# Reshaping a minibinder against nucleoside 2-deoxyribosyltransferase

The target was a nucleoside 2-deoxyribosyltransferase from Actinomycetes, an enzyme that transfers deoxyribose between nucleobases.

Target sequence: MKPGTNDAPWTVAIIGSFRQYYEQTVSAALKFESALISVLTPPISRITNPGADFVRFETDAFNSSDHQIQAVTLTRILSADFVYVVAPGGYIGRTTSYELGRVHAEGIPVYYSERPEDLPIPVSDEQVATVDELTRLLGNRRLSGTLLGPELS

The starting design was a minibinder of 64 residues: MKLIIELIENDDNTITVKIYFEDDEEKAVKATFGYENLGIVDKLILEIKRKYGRENVRIKFSNQ

Structure prediction before any mutation:
């Protein structure tokens, strides 16, 4: 039986300072995938190979070719049903801040592993959640067919 | 009925967007965009999700 195959799976984009928090990023991605939530970025196959070839560090934005890589990463982020920010200690780097601005402008739901320290975007307590808490919530929402949003009730 | 939007990352810094209904892949529409034009792709995906509902649209990324 393939009931998940007939329903479009939820998709998530995981963002944050992956060079600094590689293990937390991998843990989050594996937990989302095990809950049948597809991780659109970073690519799951590269996450499970710890050679670090696919890890993009927030501070390593290169000049012209980095703009091309960032454009593809942003497309993956904006394609997701929601965004999960790996923010240990509330750290939000420069690239992640830009990405969140674009995500916020499009109204894509955002959740944080910890409350951000310096982000000028309002963050409610409901947006701060572990991956386990969030996958349980989305499991319930999948049964109801409702996607979370600040204006939905 | 699910609408599939598959984004295929090519080796030449382009993305091919392939759009089809799950049960009718033979009629897929394809277009290829350079990375400088991905803003068009971003808006397209969001509009399709808004029109059809997120639960009816599946996003896939692949490498070719």
């Amino acid at each position: 039986m393939k009931p998940g195959t007939n329903d479009a799976p939820w998709t998530v984009a995981i963002i944050g300072s992956f060079r600094q928090y590689y293990e937390q990023t991998v843990s989050a991605a594996l937990k989302f995938e095990s809950a049948l939530i597809s991780v659109l970025t970073p690519p799951i196959s590269r996450i499970t190979n710890p050679g670090a070839d696919f890890v993009r560090f927030e501070t390593d934005a290169f000049n012209s070719s980095d703009h091309q890589i960032q454009a593809v990463t942003l497309t993956r982020i904006l394609s997701a049903d929601f965004v999960y920010v790996v923010a240990p200690g509330g750290y939000i780097g420069r690239t992640t801040s830009y990405e969140l601005g674009r995500v916020h402008a499009e109204g894509i739901p955002v959740y944080y592993s910890e409350r951000p320290e310096d982000l000028p975007i309002p963050v409610s307590d409901e947006q701060v959640a572990t991956v386990d808490e969030l996958t349980r919530l989305l499991g319930n929402r999948r049964l109801s067919g409702t996607l979370l949003g600040p204006e939905l009730s | 009925m699910k609408l599939i939007i598959e984004l295929i990352e090519n080796d030449d810094n382009t993305i091919t967007v392939k759009i089809y209904f799950e049960d009718d892949e033979e009629k897929a529409v394809k277009a290829t965009f350079g990375y400088e034009n991905l803003g068009i792709v971003d808006k397209l995906i969001l509009e399709i999700k808004r029109k059809y509902g997120r639960e009816n649209v599946r996003i896939k990324f692949s490498n070719q």

The site centered on a target helix bearing Q68, A71, V72, T75, R76, L78 and S79. Around it lay the N-terminal loop, L40, D81 and the stretch from E106 to P109. The binder met this surface with its helix, strands and loops.

All structures and binding effects here were computed rather than measured, and could be mistaken. Each design was made from, and compared with, the best so far, called the template.

## I59Y

The I59Y mutation was predicted to compromise affinity for the target. Binder I59, on the fourth strand, had only grazed target L40 and S79, and with tyrosine the complex could not be modelled reliably. The larger ring may have lacked room, and the starting design remained the template.

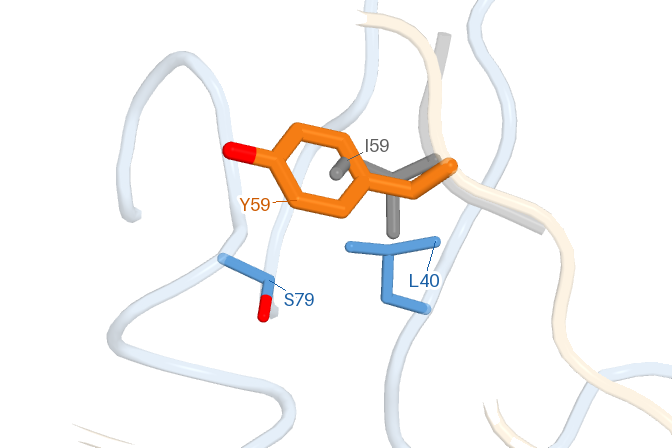
I59Y near target L40 and S79, with the old side chain in gray, the new one in orange and target residues in blue. In every panel, a dashed line is a polar contact in that particular model; the discussion ignores those that don't recur across predictions.

## N13G/K30E

The predicted binding call for N13G/K30E was a gain. On the binder's second strand, N13 had brushed target Q68, whereas glycine made no lasting contact. Position 30, on the third strand, had no consistent contact as either lysine or glutamate. The contacts did not explain the gain, but both swaps entered the template.

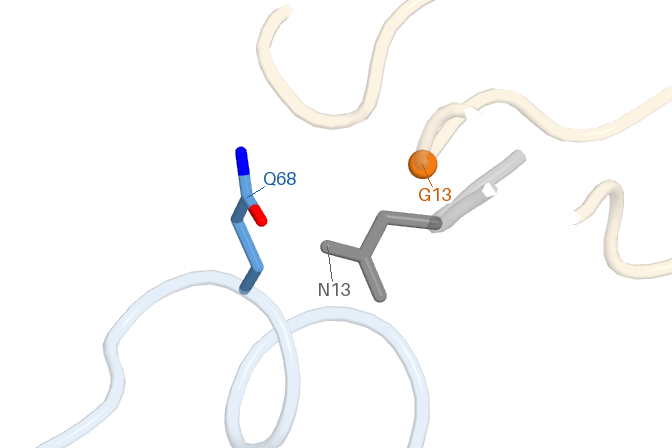
N13G beside target Q68.

## V57L/F61K

With V57L/F61K, the modelled binder appeared to bind the target far less tightly. On its fourth strand, V57 had skimmed target A8, while F61 had rested against L40, R76 and S79. The variant had no dependable placement. Replacing an aromatic ring with a positive charge beside R76 was a plausible cause, although V57L could have contributed. The template was unchanged.

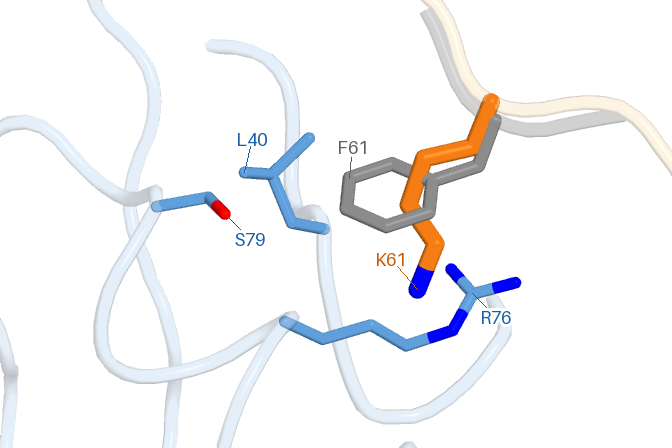
F61K laid onto the earlier design's pose, with target L40, R76 and S79.

## Y35Q/L46F

With Y35Q/L46F in place, affinity was expected to decrease sharply. Binder Y35, in a loop, had lain against target Q68, and helical L46 against E106 and I108. No credible complex emerged. One swap removed a ring and the other added bulk at an existing contact, so either could have spoiled the fit. Neither was kept.

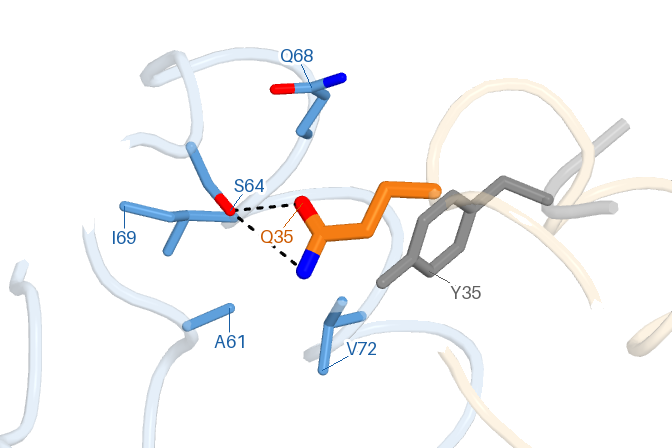
Y35Q with target A61, S64, Q68, I69 and V72.

## F61W

In the F61W variant, the predicted interaction with the target was greatly strengthened. Phenylalanine had contacted target L40, R76 and S79. Tryptophan kept L40 and R76, extended to V72 and T75, and hydrogen-bonded to S79. Its indole offers both a broader nonpolar face and an NH donor, which probably suited this partly polar surface.

The pose also shifted. Binder R58 settled against target A8 and binder I59 against S79, while binder K2 lost its hold on N6 and A8, and binder E9 left V72. This design became the template.

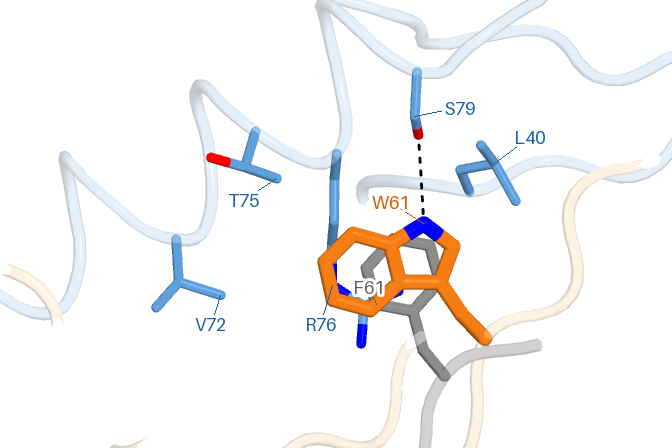
F61W among target L40, V72, T75, R76 and S79.

## R54K/R58V

For this binder, R54K/R58V was predicted to hinder binding. Its loop residue R54 had hydrogen-bonded to the backbone of target D81, and lysine found no stable partner. On the fourth strand, R58 had leaned on target A8 and bonded to its backbone, whereas valine scarcely reached it. Binder I45 and I59 also lost contact with target S79. Arginine's reach and hydrogen bonding may have been missed at either position, and both arginines stayed.

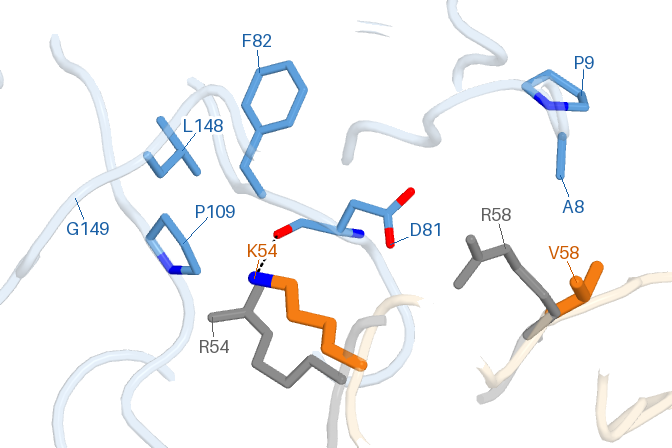
R54K/R58V with target A8, P9, D81, F82, P109, L148 and G149.

## E9G/R54H

The E9G/R54H mutations were predicted to compromise affinity severely. Binder E9, on the first strand, had formed a salt bridge with target R76, and R54 had bonded to the D81 backbone. The variant could not be placed with certainty. Glycine offers no charge and tends to destabilize strands, while histidine is shorter than arginine, so either swap might have been responsible. Both were discarded.

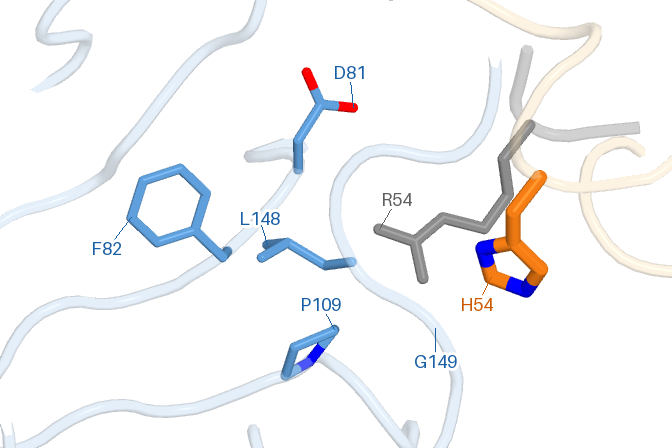
R54H near target D81, F82, P109, L148 and G149.

## E9K/R58L

The computed binding call for E9K/R58L was a large loss, with no reliable arrangement of the two proteins. Lysine put a positive charge where the binder had paired with target R76, and leucine's side chain could not reproduce the hydrogen bond from R58 to the A8 backbone. Repulsion and a lost bond were both reasonable explanations. The template stood.

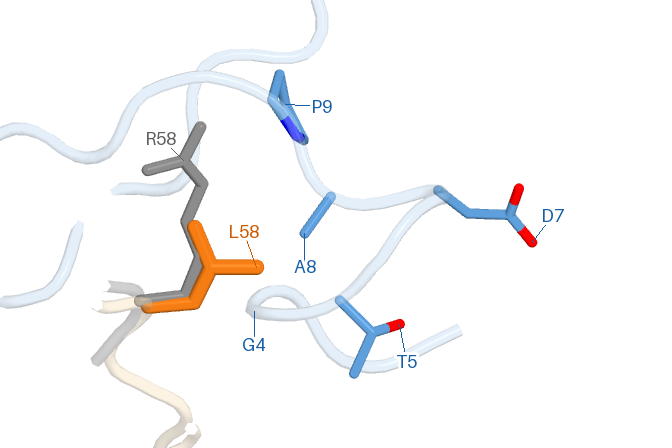
R58L alongside target G4, T5, D7, A8 and P9.

## I45V/R54W

With I45V/R54W, the binder was predicted to bind the target more tightly. In its helix, valine preserved the contact that I45 had made with target S79. At position 54, tryptophan gave up the backbone bond to D81 and instead spread across target D81, I108, P109 and L148. Binder R50 also gained a salt bridge and a backbone hydrogen bond with target E106.

Covering this largely nonpolar patch, for which the earlier lysine and histidine were less suited, probably helped, although neither swap was tested alone. Both were carried forward.

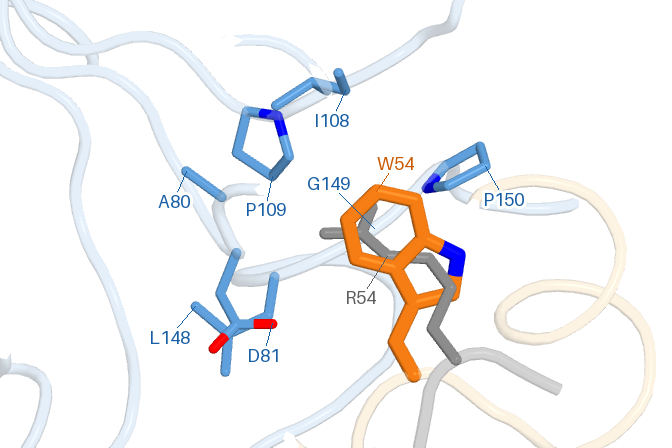
R54W with target A80, D81, I108, P109, L148, G149 and P150.

## L38K

On introducing L38K, affinity was expected to fall steeply. Leucine in the binder's helix had nestled against target A71 and V72, and the lysine variant gave no trustworthy complex. These nonpolar neighbors would offer little compensation for stripping water from a charged group. Leucine was retained.

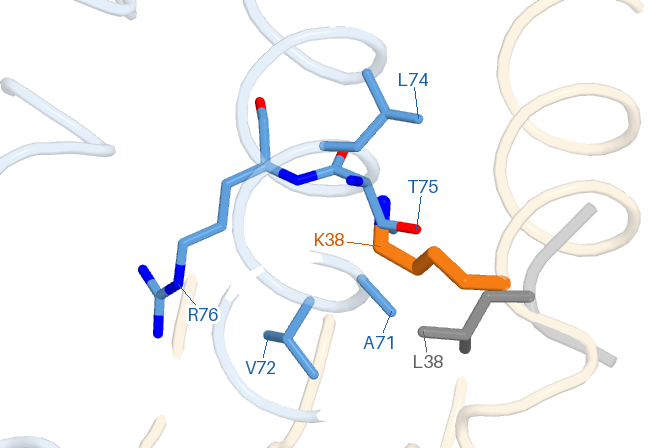
L38K laid onto the earlier design's pose, with target A71, V72, L74, T75 and R76.

## E55A

In the E55A variant, the modelled interaction with the target was essentially preserved. This binder loop position made only glancing contact with target W10, as either glutamate or alanine, suggesting that its charge contributed little. With no clear advantage, the swap was not adopted.

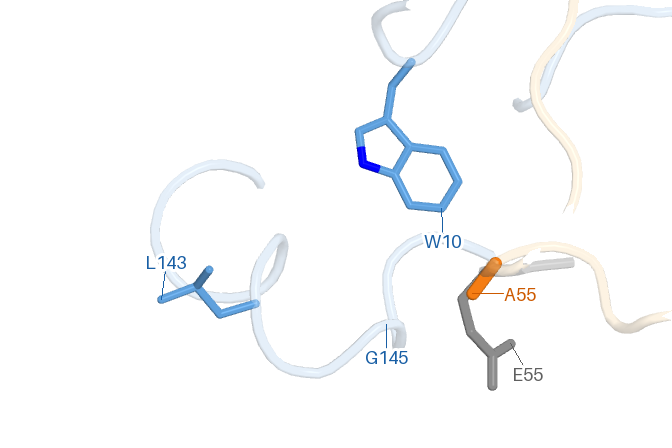
E55A near target W10, L143 and G145.

## L7V

For this binder, L7V was predicted to hinder binding strongly. L7, on the first strand, had only lightly touched target T75 and S79, and valine no longer did so consistently. Binder E9 gained contact with target V72, but W61 lost both V72 and its hydrogen bond to S79, and W54 lost L148. Leucine may therefore have supported the packing that positioned the tryptophans. It stayed in the template.

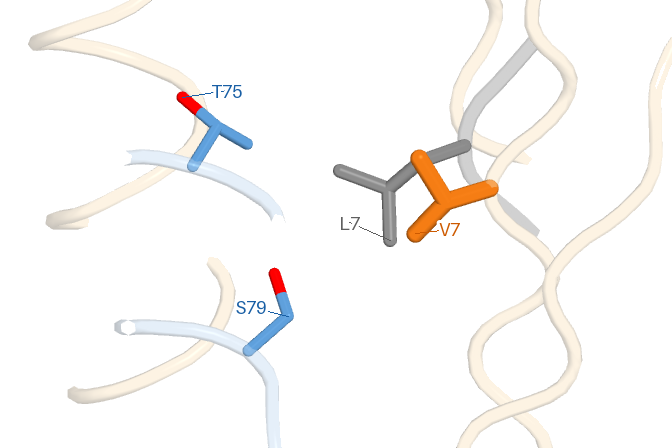
L7V opposite target T75 and S79.

## D42E/L46Y

The D42E/L46Y mutations, both in the binder's helix, were predicted to compromise affinity heavily. Glutamate kept the aspartate's hydrogen bond to target T75 and its contacts with T75 and L78, and added a salt bridge to R102. Tyrosine, however, lost the leucine's contact with I108 and only skimmed E106. Binder R50 also lost its bonds to E106, and W54 left L148.

The new salt bridge apparently could not offset these losses. As in the design containing L46F, a ring at position 46 may have fitted poorly, though neither design isolated it. The pair was dropped.

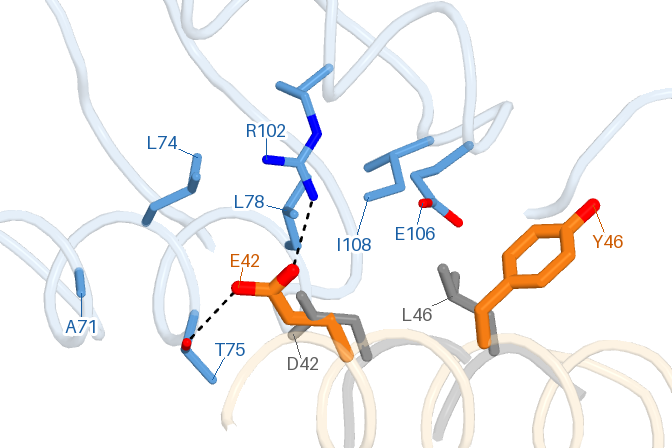
D42E/L46Y with target A71, L74, T75, L78, R102, E106 and I108.

## E25D/V57R

The predicted binding call for E25D/V57R was a substantial loss, and the binder's position became uncertain. Its loop residue E25 had been in marginal contact with target P3, and V57 with D81. Such slight contacts did not explain the outcome, although a longer side chain at position 57 might have disturbed local packing. Neither swap was retained.

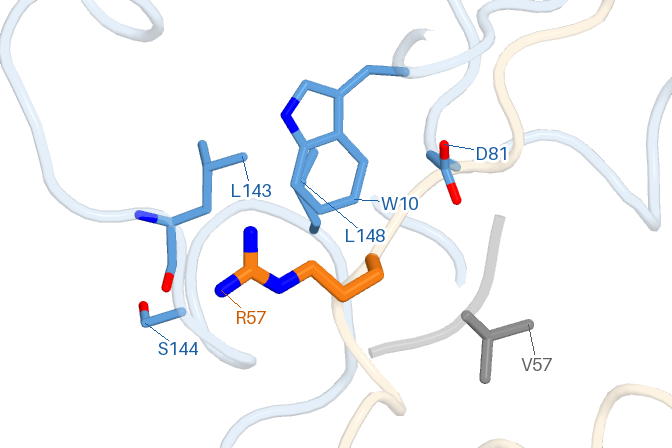
V57R laid onto the earlier design's pose, with target W10, D81, L143, S144 and L148.

## D42L/K49M

With D42L/K49M, the computed binder appeared to bind far less tightly. In its helix, D42 had hydrogen-bonded to target T75, while K49 had bonded to the S79 and A80 backbone and formed a salt bridge with D81. The variant took a different pose, with L42 against target L137 and L138, and M49 against R136 and L137. The polar groups had probably helped specify where the helix sat, so the template kept them.

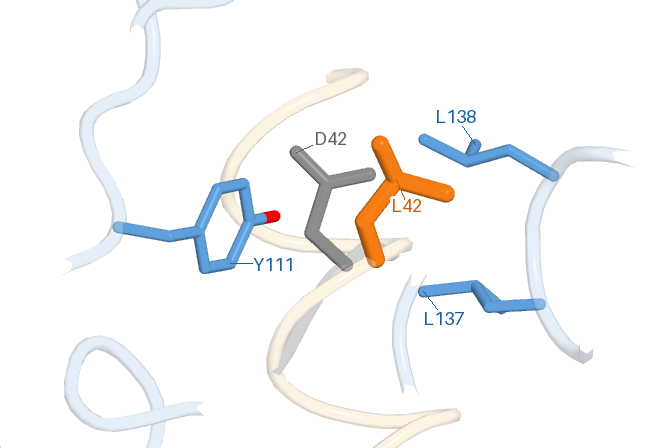
D42L with target Y111, L137 and L138, the old binder laid onto the new pose.

## E25K

Given E25K, affinity was expected to stay about the same. The faint contact between this binder loop position and target P3 disappeared, as did that between binder W61 and target V72. Tolerance of a charge reversal suggested that position 25 was peripheral, and that V57R was the likelier cause of the loss in E25D/V57R. The template kept E25.

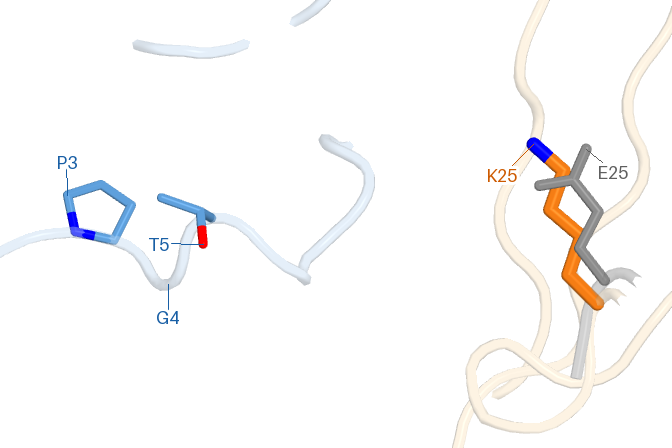
E25K near target P3, G4 and T5.

## E9R/K60N

In the E9R/K60N variant, the predicted interaction was greatly weakened, and no convincing complex formed. Binder K60, on the fourth strand, had merely brushed target G4, whereas E9 had paired with R76. Arginine would be expected to repel that partner. Glycine, lysine and arginine at position 9 had all accompanied large losses, pointing to the salt bridge, although each came with a second swap. The template was left as it was.

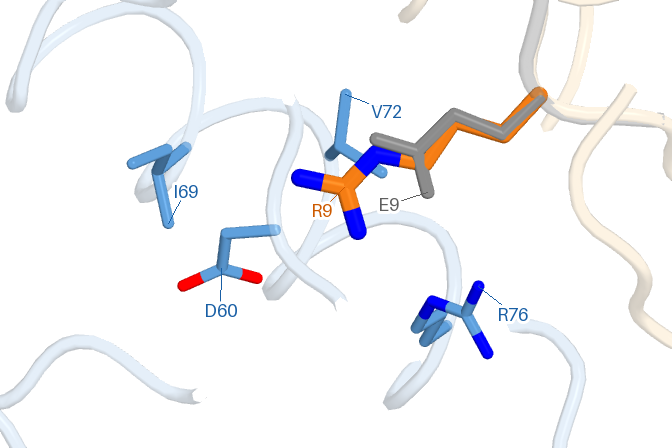
E9R laid onto the earlier design's pose, with target D60, I69, V72 and R76.

## W61M

For this binder, W61M was predicted to hinder binding severely. Methionine still reached target L40 and R76, but lost V72, T75 and the hydrogen bond to S79. Binder W54 also slipped off target L148. Together with F61W, this suggested that hydrophobicity alone was insufficient and that the indole's breadth and donor group mattered. Tryptophan was kept.

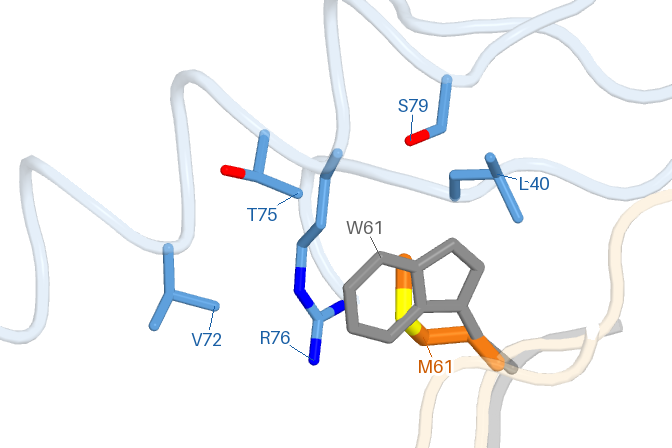
W61M among target L40, V72, T75, R76 and S79.

## L7E

The L7E mutation was predicted to compromise affinity profoundly, leaving no well-defined complex. It put a charge in place of the binder leucine that had grazed target T75 and S79. As with valine, the loss was consistent with a need for leucine's length and nonpolar bulk in supporting nearby packing. The swap was not adopted.

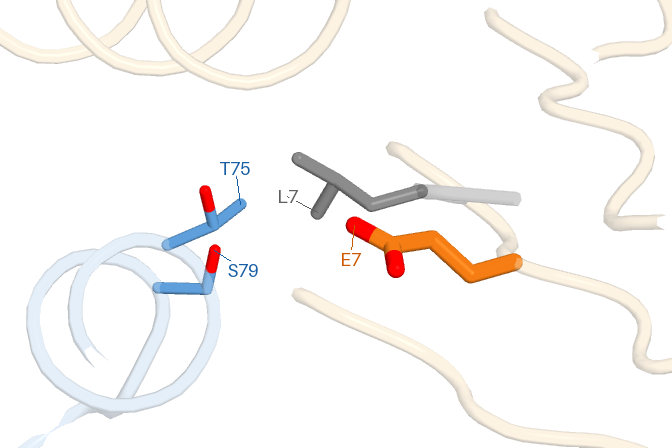
L7E opposite target T75 and S79.

## The resulting binder

The best design carried N13G/K30E/I45V/R54W/F61W. It was predicted to bind far better than the starting design, with a confidently modelled interface.

Its sequence was: MKLIIELIENDDGTITVKIYFEDDEEKAVEATFGYENLGIVDKLVLEIKRKYGWENVRIKWSNQ

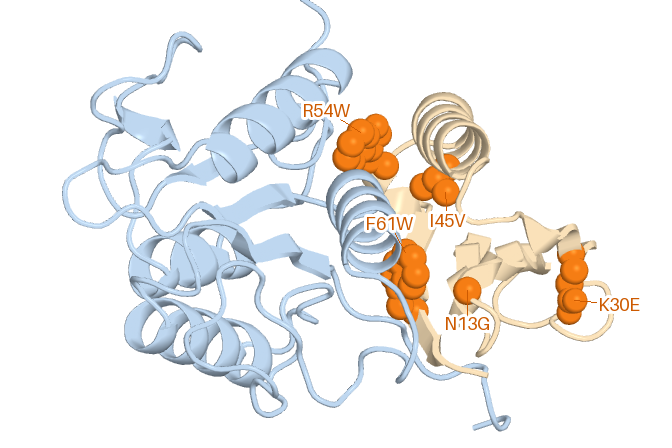
The final complex, with the target in pale blue, the binder in pale orange and side chains that differ from the start as orange spheres.

## What the predictions favored

The predictions favored a broad aromatic side chain with a hydrogen-bond donor at binder position 61, where tryptophan covered target L40, V72, T75 and R76 and bonded to S79. A second tryptophan at 54 suited the patch around I108, P109 and L148, although it was tested only with I45V. Leucine was preferred at 38, against A71 and V72, and at 7, probably as support.

Designs with paired swaps gave less direct support for leucine at 46, tyrosine at 35 and a set of polar anchors. These were binder E9 facing target R76, D42 bonding to T75, K49 pairing with D81, and R58 reaching the A8 backbone. Binder R50 also paired with target E106, but was never varied.

The predictions argued against charges at 7 or 38, a shorter side chain at 7, and giving up the ring at 61. More tentatively, they disfavored positive charge opposite R76, added bulk at 46, 57 or 59, and making both 42 and 49 nonpolar. Positions 25 and 55 tolerated the single swaps tried, with no predicted gain in affinity.